# Designing an antibody Fv against a Leucobacter DUF3892 protein

The target is a DUF3892 domain-containing protein from unclassified Leucobacter: MMFEITAVRYGGARKTEQTITRYQLRNPETGVVSEADKETLVEWVDAGTRAYVGDGPDRAWLRVVRSFPNYLRTQADADEKNNLTSLAEF

The starting Fv, numbered sequentially along its heavy (H:) and light (L:) chains, is: VH: QVQLQQSGADLVRPGASVKLSCTASGFTIKNDDMHWVKQRPEQGLEWIGRIDTKNGETKYAPKFQDKATLTADTSSNTAYLQLSSLTSEDTAVYYCGRLYYGFSWGQGTTLTVSS VL: DIVMTQSQKLMSTSVGDRVSITCKASQIVDYFLAWYQQKPGQSPKPLIYLASSRETGVPDRFTGSGSGTDFTLTINNVQSDDLADYFCLQINSVPLTFGAGTKLELK

The two are predicted to dock like this:
Amino acid sequence: MMFEITAVRYGGARKTEQTITRYQLRNPETGVVSEADKETLVEWVDAGTRAYVGDGPDRAWLRVVRSFPNYLRTQADADEKNNLTSLAEF
Amino acid sequence: QVQLQQSGADLVRPGASVKLSCTASGFTIKNDDMHWVKQRPEQGLEWIGRIDTKNGETKYAPKFQDKATLTADTSSNTAYLQLSSLTSEDTAVYYCGRLYYGFSWGQGTTLTVSS
Amino acid sequence: DIVMTQSQKLMSTSVGDRVSITCKASQIVDYFLAWYQQKPGQSPKPLIYLASSRETGVPDRFTGSGSGTDFTLTINNVQSDDLADYFCLQINSVPLTFGAGTKLELK
């Protein structure tokens, strides 16, 4: 299963990959827009779900960062267009 | 306010083709997915497919693979459902929709296929 | 394809009652399930998205519950305006699939 991340929600004033609490998701197969909290999306990515930011060949894949709590990050590109903190808030 | 306005009722003969339209207001379809659904009293609601308007990619339910063609024209903010080789089984109400959290449905288009 | 089963095709009720409409998926759909209301001659009206989230303007007497394969729409204090068809939709996998519906009528 695969999700595009299209927007994020932060838990407070600091806007970092670690402080994101919810994700807006688009399933590229079904064309359905939904959302998940951080704990759920971490569990899905750990279980093999693929999640990404960006379009086509420029997409950046999410990975779990082991922390307390675990969180998700992307590899930032040179112009920062395809990372989580560059997305719209919802 | 998000709205989907569908084309009016149509009466067509078997063997013909028809193209149904769905025009959006309150959002632009160019970065969205547009869905189509068929409803008949005895068969209920059936998902036909969706089109990704960014790249034109389509997904169809298997039974509609050879019946339906989904297209979109982002300049007119309109999605289209073309149905080919019409039979009486294609007589139904057709809805377009946006599956964005809570869903927005068009008002439906009644298609009647009759000799 | 994921089959959505609503075992109750028709439910008779009275104003003020509490009713529960069930929907069972043939495969795990997590919380990717929606509920719709439809009255004759109208397009479907969204009630619940993501199994339990109410759409804007839907009264709080409508509640959705469940995850995985077993889902319930509960209507508390049924009103005459609630007499309609109710159906579920799984949005987890293509093809998207609907339940056959449950008609709620006044006895």

Every structure and binding effect here is computed rather than measured.

Round 1. H:Arg50Thr replaces a CDR-H2 arginine that hydrogen-bonds to the target's Pro28 and Glu29 backbone and rests against Thr30, despite the like charge of Arg26 nearby. When it is applied, contact with the target should weaken sharply, so the starting Fv remains the working design. Threonine only grazes Thr30, and although H:Lys59 takes over the backbone bonds, it apparently cannot make up for the arginine.

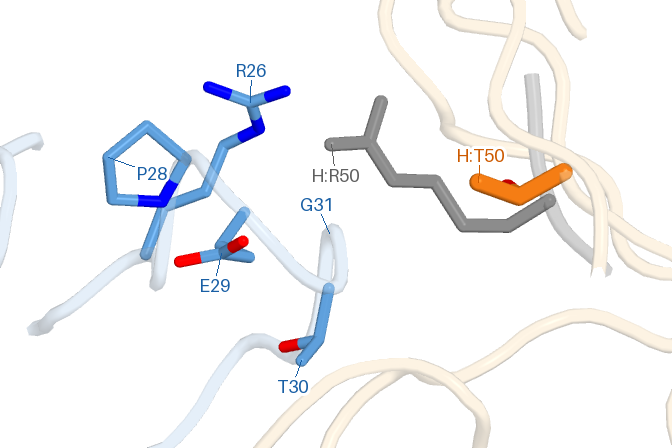
H:Arg50Thr beside target Arg26 and Pro28 to Gly31, with the old side chain gray, the new one orange and the target blue. Only one of the repeated predictions is pictured each time, with dashes for its possible hydrogen bonds; the discussion ignores those that don't recur across predictions.

Round 2. H:Asp52Asn/L:Leu50Phe/L:Asn92Leu/L:Ser93Ile changes a salt-bridge partner of Arg26, a CDR-L2 leucine against Ser34, and two CDR-L3 residues that skim the target. As a result, predicted affinity decreases, and the set is dropped. L:Phe50 reaches Trp44 and L:Leu92 meets Met1, but the salt bridge disappears, as does H:Tyr101's hydrogen bond to Gln24. No single replacement can be blamed.

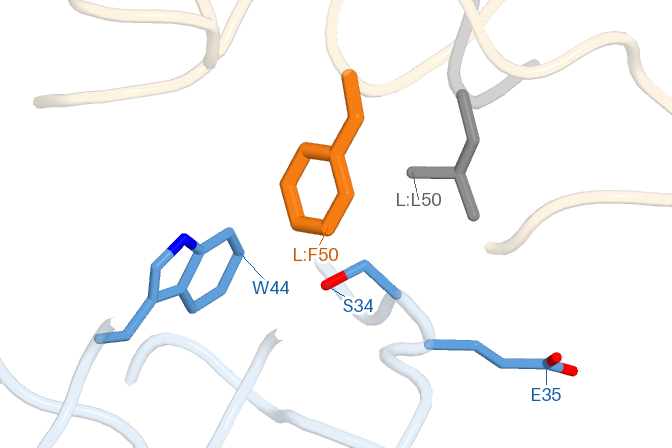
L:Leu50Phe with target Ser34, Glu35 and Trp44.

Round 3. H:Arg50Ile returns to the arginine that grips the Pro28 and Glu29 backbone. The computed call is that binding is down, and arginine stays. Isoleucine keeps the packing on Thr30 but has no side-chain hydrogen-bond donor. Together with threonine, it suggests that this position needs length and donors to reach the loop's carbonyl oxygens.

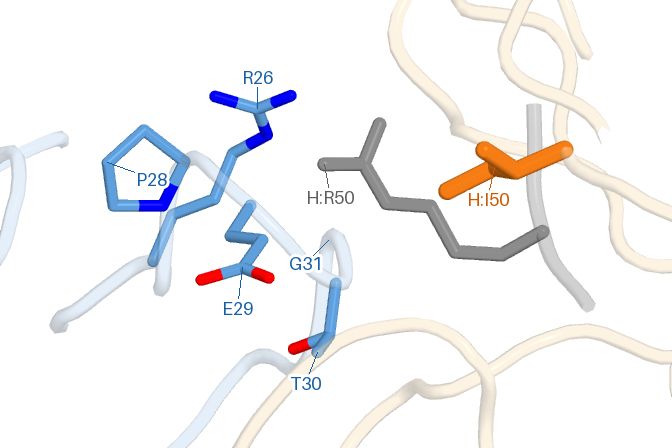
H:Arg50Ile with target Arg26 and Pro28 to Gly31.

Round 4. H:Asp33Ser/L:Val94His alters a CDR-H1 aspartate that pairs with Arg26 and touches Gly31, plus a CDR-L3 valine against Glu29 and Thr30. The mutant should bind far less avidly than the working design and is set aside. Its position on the target cannot be modelled reliably, so contacts offer no explanation.

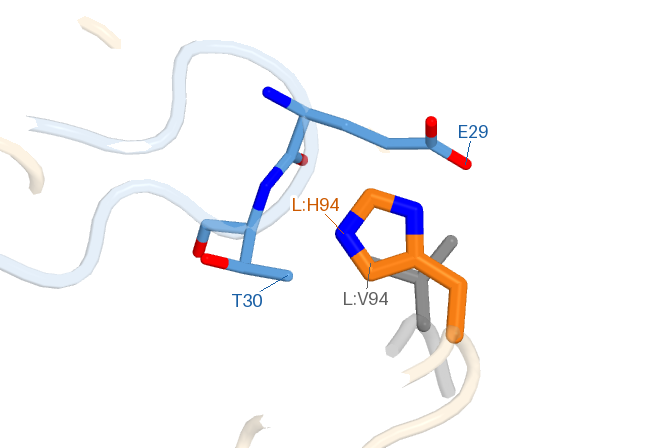
L:Val94His, laid onto the earlier design's pose, near target Glu29 and Thr30.

Round 5. H:Asp52Glu/H:Tyr101Gly lengthens an acid paired with Arg26 and removes a CDR-H3 ring that hydrogen-bonds to Gln24 and covers Ser34 and Glu35. My read is a probable loss in predicted affinity, so neither is kept. Glutamate retains the salt bridge but approaches the like-charged Glu4, while glycine keeps only the backbone bond to Val33. Either repulsion or lost packing could be responsible.

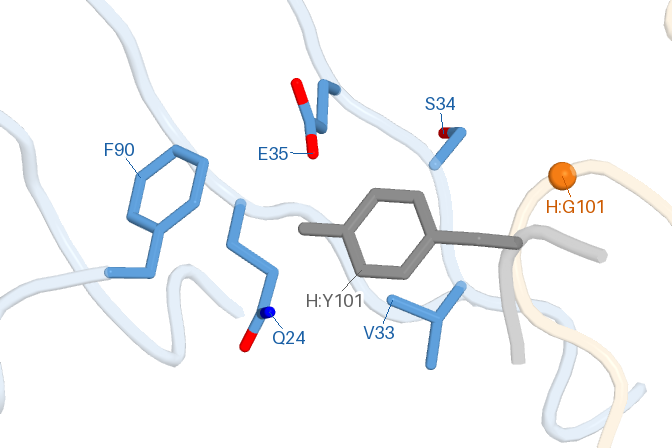
H:Tyr101Gly with target Gln24, Val33, Ser34, Glu35 and Phe90.

Round 6. L:Phe32Ile replaces a CDR-L1 ring nestled against Phe3 and Trp44. For this binder, predicted association is strongly disfavored relative to the working design, and phenylalanine stays. Isoleucine loses both aromatic partners and merely brushes Met1. Hydrophobicity alone seems insufficient, since the patch probably needs a ring's reach and flat face.

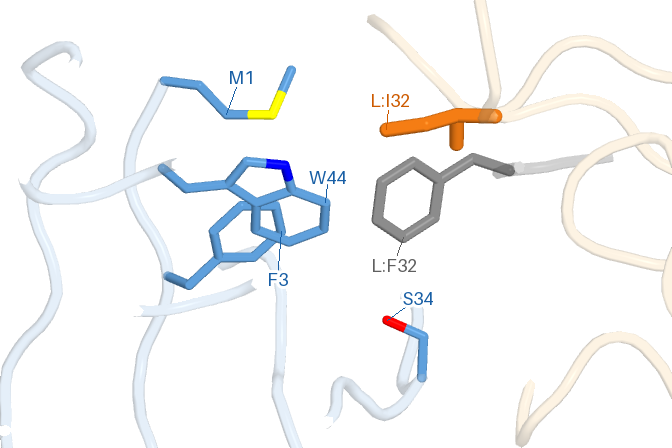
L:Phe32Ile with target Met1, Phe3, Ser34 and Trp44.

Round 7. H:Asp33Phe swaps the aspartate that contacts Arg26 and Gly31 for a ring. When it is applied, contact with the target should strengthen, making this the working design. Phenylalanine lies across Pro28, Thr30 and Gly31, and H:Arg50 no longer sits near Arg26. Broader packing and less repulsion plausibly outweigh the salt bridge, which may be worth little when exposed to water.

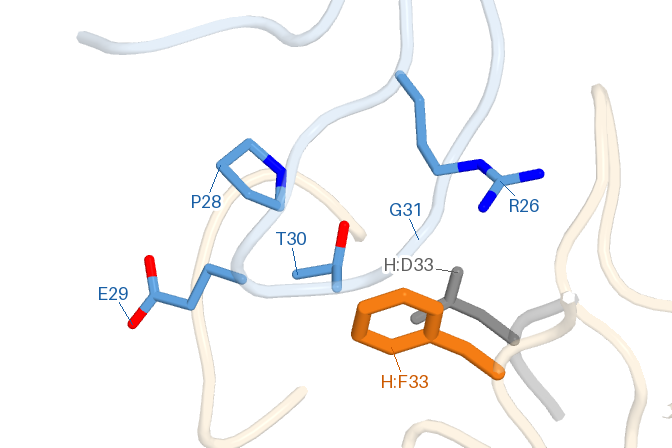
H:Asp33Phe with target Arg26 and Pro28 to Gly31.

Round 8. H:Leu99Tyr/H:Tyr100Lys/H:Tyr101His/L:Ser93Phe rewrites three CDR-H3 residues that together contact Thr30, Gln24 and the strand from Val32 to Glu35, plus a serine skimming Glu29 and Thr30. As a result, predicted affinity falls steeply, and all four are discarded. H:Tyr99 touches Val32 and Val33, but the other three make no lasting contact. Losing both original tyrosines' hold on the strand is a likely cause.

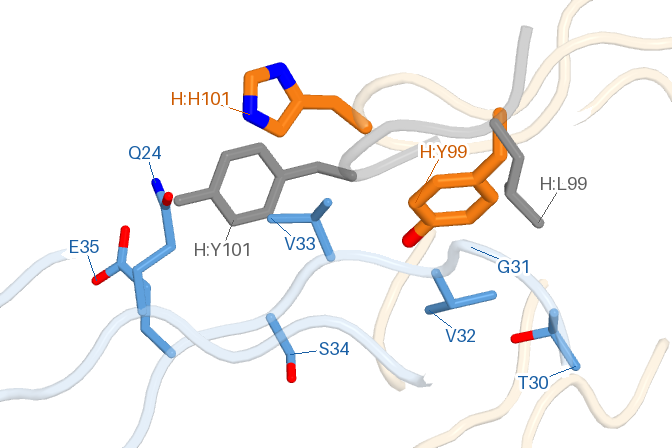
H:Leu99Tyr and H:Tyr101His with target Gln24 and Thr30 to Glu35.

Round 9. H:Tyr101Arg/L:Leu50Ala changes the tyrosine spanning Gln24 and Val33 to Glu35, and the leucine against Ser34. The computed call is that binding is far down, and the pair is rejected. Arginine forms a salt bridge with Glu35, but both positions lose their packing on Ser34. A charge pair seems a poor trade for covering this strand.

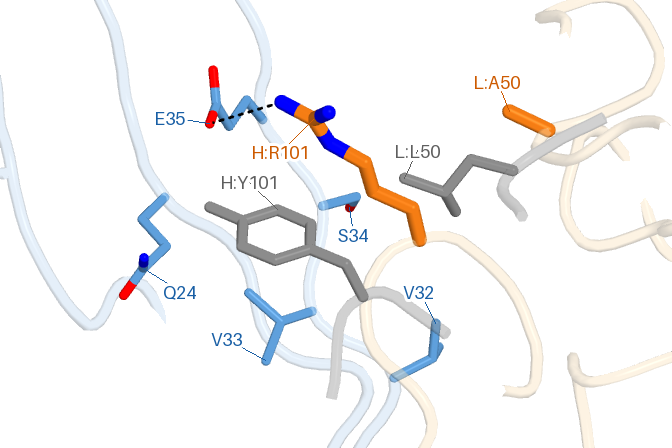
H:Tyr101Arg and L:Leu50Ala with target Gln24 and Val32 to Glu35.

Round 10. H:Asp52Asn/L:Asn92Arg changes an aspartate that now has no stable contact and an asparagine whose backbone bonds to Asn27. The mutant should bind more avidly than the working design, and takes its place. H:Asn52 stays out of contact, while L:Arg92 keeps the backbone bond and lies against Met1. H:Phe33 also gains Arg26. Added packing may explain the gain, though neither replacement is tested alone.

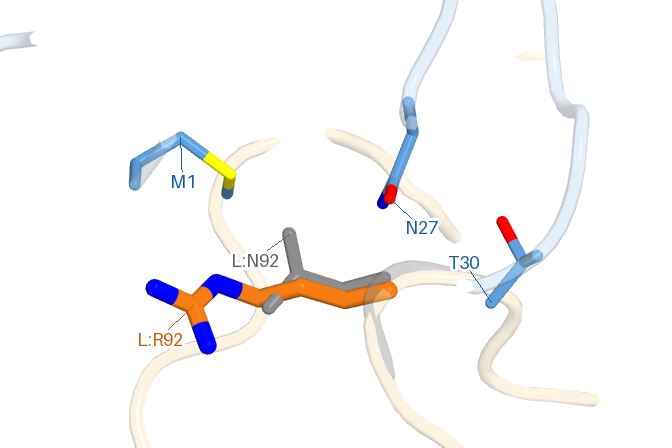
L:Asn92Arg with target Met1, Asn27 and Thr30.

Round 11. H:Phe33Asp/H:Leu99Ile/L:Asp30Tyr/L:Arg92Leu changes the ring on the Pro28 loop, the leucine against Thr30 and Val32, a CDR-L1 aspartate grazing Met1, and the arginine on Met1. My read is a probable gain in predicted affinity, and all four enter the working design. H:Asp33 regains Arg26, H:Ile99 touches Val32 and bonds to the Val33 backbone, and L:Leu92 keeps Met1. L:Tyr30 adds packing on Met1 and Trp44. Fuller coverage of that hydrophobic patch is a plausible reason, but the credit cannot be divided.

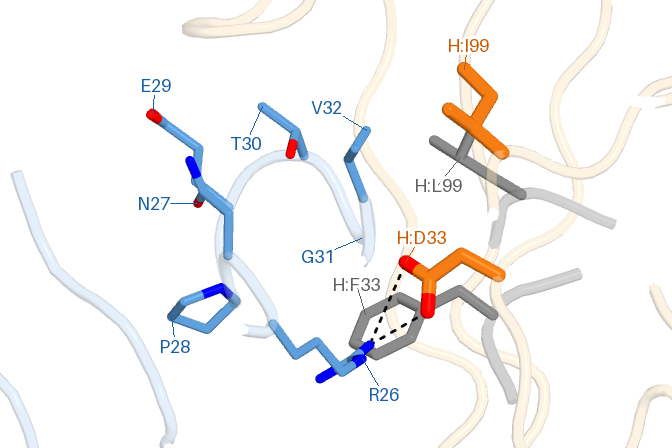
H:Phe33Asp and H:Leu99Ile with target Arg26 to Val32.

Round 12. H:Lys30Thr/H:Asn52Asp/L:Tyr30Asp/L:Ile91Leu alters a lysine with no regular contact, an asparagine grazing Arg26, the tyrosine on Met1 and Trp44, and a CDR-L3 isoleucine on Val32. Predicted association is heavily disfavored, so the working design stands. H:Asp52 restores its salt bridge and L:Leu91 keeps Val32, but L:Asp30 leaves the hydrophobic patch. The missing ring is the likeliest cost.

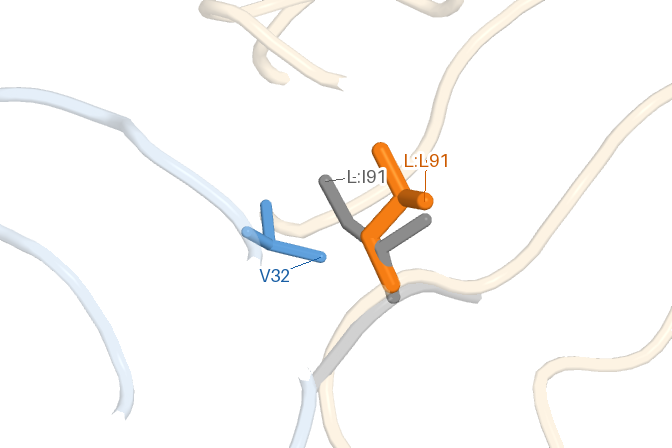
L:Ile91Leu against target Val32.

Round 13. H:Tyr100Leu/H:Tyr101Phe/L:Tyr30Pro/L:Ser93Thr replaces both tyrosines bonded to Gln24, the tyrosine on Met1 and Trp44, and a serine near Thr30. When these are applied, contact with the target should weaken greatly, and none is retained. H:Leu100 shifts to Val32 and H:Phe101 to Glu35 and Phe90, neither able to hydrogen-bond with Gln24 through its side chain. L:Pro30 loses contact and L:Phe32 leaves Trp44, so the damage probably spans both chains.

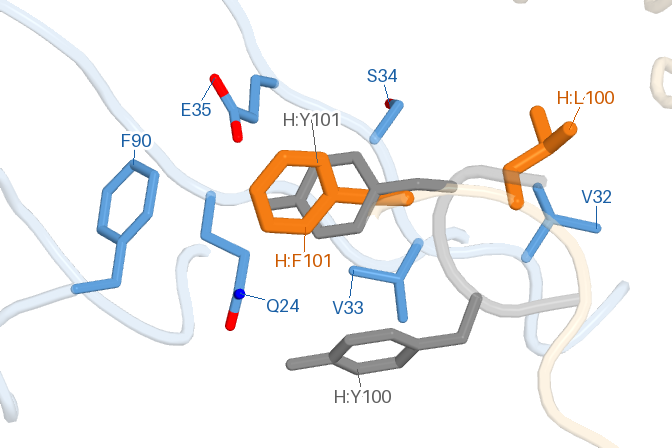
H:Tyr101Phe and H:Tyr100Leu with target Gln24, Val32 to Glu35 and Phe90.

Round 14. L:Ser93Phe/L:Leu96Trp enlarges two CDR-L3 residues, the first skimming Thr30 and the second pressed against it. As a result, predicted affinity decreases, and the pair is dropped. The rings add contacts with Met1 and Val32, respectively, but H:Ile99 loses its backbone bond to Val33 and H:Tyr100 its bond to Gln24. The extra bulk may nudge the target out of register with CDR-H3.

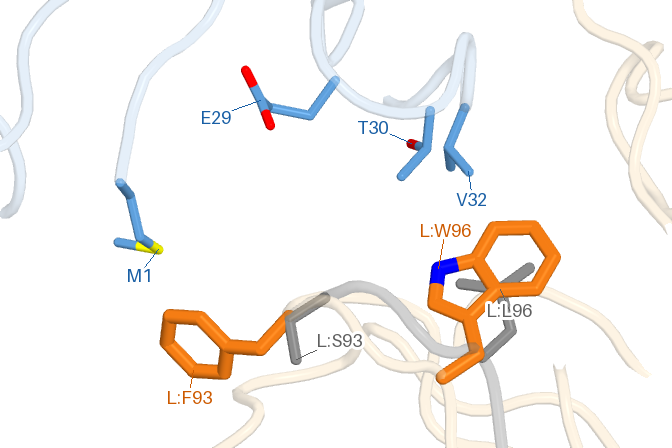
L:Leu96Trp and L:Ser93Phe with target Met1, Glu29, Thr30 and Val32.

Round 15. H:Ile99Glu/L:Tyr30Asp puts acids in place of the isoleucine on Val32 and the tyrosine on Met1 and Trp44. The computed call is that binding is sharply down, and both are rejected. Glutamate still reaches Val32 and the Val33 backbone, while aspartate hardly meets Met1. Both charges face greasy surfaces, which probably offer little in return for shedding water.

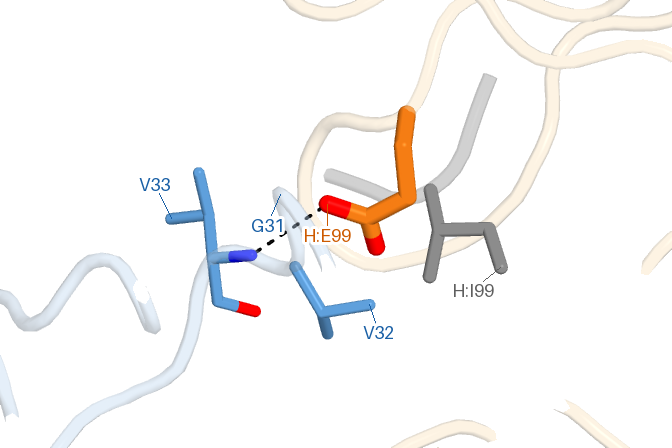
H:Ile99Glu with target Gly31, Val32 and Val33.

Round 16. H:Ile99Thr changes only the isoleucine that touches Val32 and pairs with the Val33 backbone. The mutant should bind less avidly than the working design, so isoleucine stays. Threonine keeps Val32 and bonds to the Thr30 backbone, but backbone pairing with Val33 shifts from H:Ile99 and H:Tyr101 to H:Tyr100. A smaller, more polar residue seems to seat the loop less well.

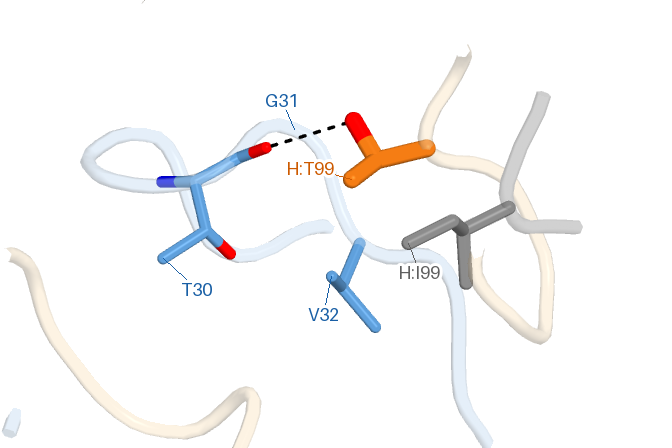
H:Ile99Thr with target Thr30, Gly31 and Val32.

Round 17. H:Ile99Phe/L:Tyr31Phe replaces the same isoleucine and a CDR-L1 tyrosine that rests on Trp44 and bonds to the Glu35 backbone. My read is a probable loss in predicted affinity, and neither is adopted. H:Phe99 preserves isoleucine's contacts, while L:Phe31 keeps Trp44 but loses the hydrogen bond. The absent hydroxyl is the visible suspect, though a poorer fit at H:99 remains possible.

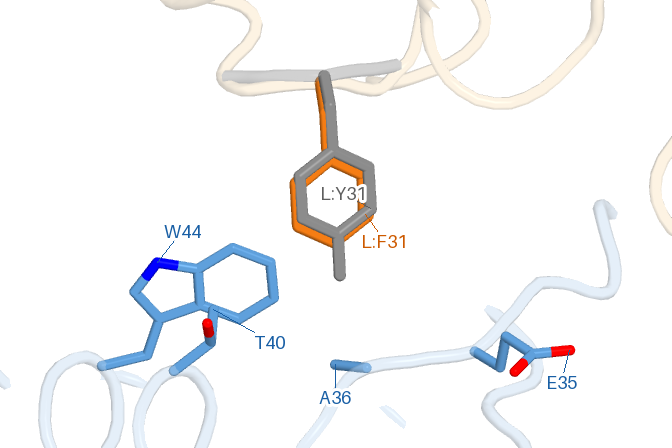
L:Tyr31Phe with target Glu35, Ala36, Thr40 and Trp44.

Round 18. H:Tyr100Leu replaces the tyrosine that bonds to Gln24 and lies on Val33. Predicted association is disfavored relative to the working design, which is retained. Leucine keeps Val33 and pairs with its backbone, but Gln24 loses a partner and both neighboring residues lose their Val33 backbone bonds. Tyrosine probably helps hold the loop in register.

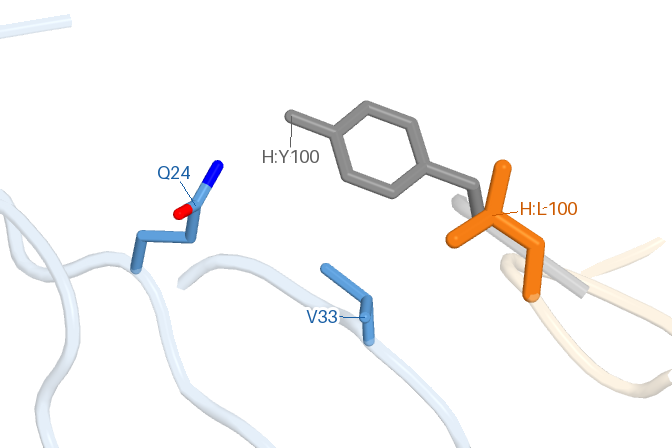
H:Tyr100Leu with target Gln24 and Val33.

The best design overall comes from round 11 and differs from the start by H:Asp52Asn/H:Leu99Ile/L:Asp30Tyr/L:Asn92Leu. It has a confidently modelled interface and is predicted to bind far better than the starting Fv.

Its sequence is: VH: QVQLQQSGADLVRPGASVKLSCTASGFTIKNDDMHWVKQRPEQGLEWIGRINTKNGETKYAPKFQDKATLTADTSSNTAYLQLSSLTSEDTAVYYCGRIYYGFSWGQGTTLTVSS VL: DIVMTQSQKLMSTSVGDRVSITCKASQIVYYFLAWYQQKPGQSPKPLIYLASSRETGVPDRFTGSGSGTDFTLTINNVQSDDLADYFCLQILSVPLTFGAGTKLELK

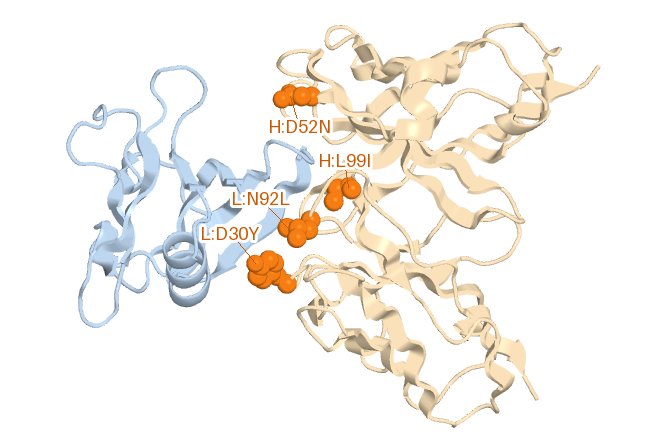
The final complex, with the target pale blue, the binder pale orange and side chains that differ from the start as orange spheres.

The predictions favor a binder that covers the target's Met1, Phe3 and Trp44 with aromatic rings at L:30, L:31 and L:32, joined by leucine or arginine at L:92. The evidence is cleanest for L:Phe32. Every variant that gives up L:Tyr30 fares much worse, though always alongside other replacements.

Along the strand from Val32 to Glu35, they favor an aliphatic residue at H:99 and tyrosines at H:100 and H:101, combining packing and backbone pairing with hydrogen bonds to Gln24. The loop from Pro28 to Gly31 suits arginine at H:50 and either aspartate or phenylalanine at H:33. H:Lys54 pairs with Asp55, but its contribution is untested.

The predictions argue against shortening H:Arg50, removing interface rings and placing acids against hydrophobic surfaces, and more tentatively against enlarging L:93 and L:96 together. Salt bridges made at the expense of packing do not reliably pay on this target.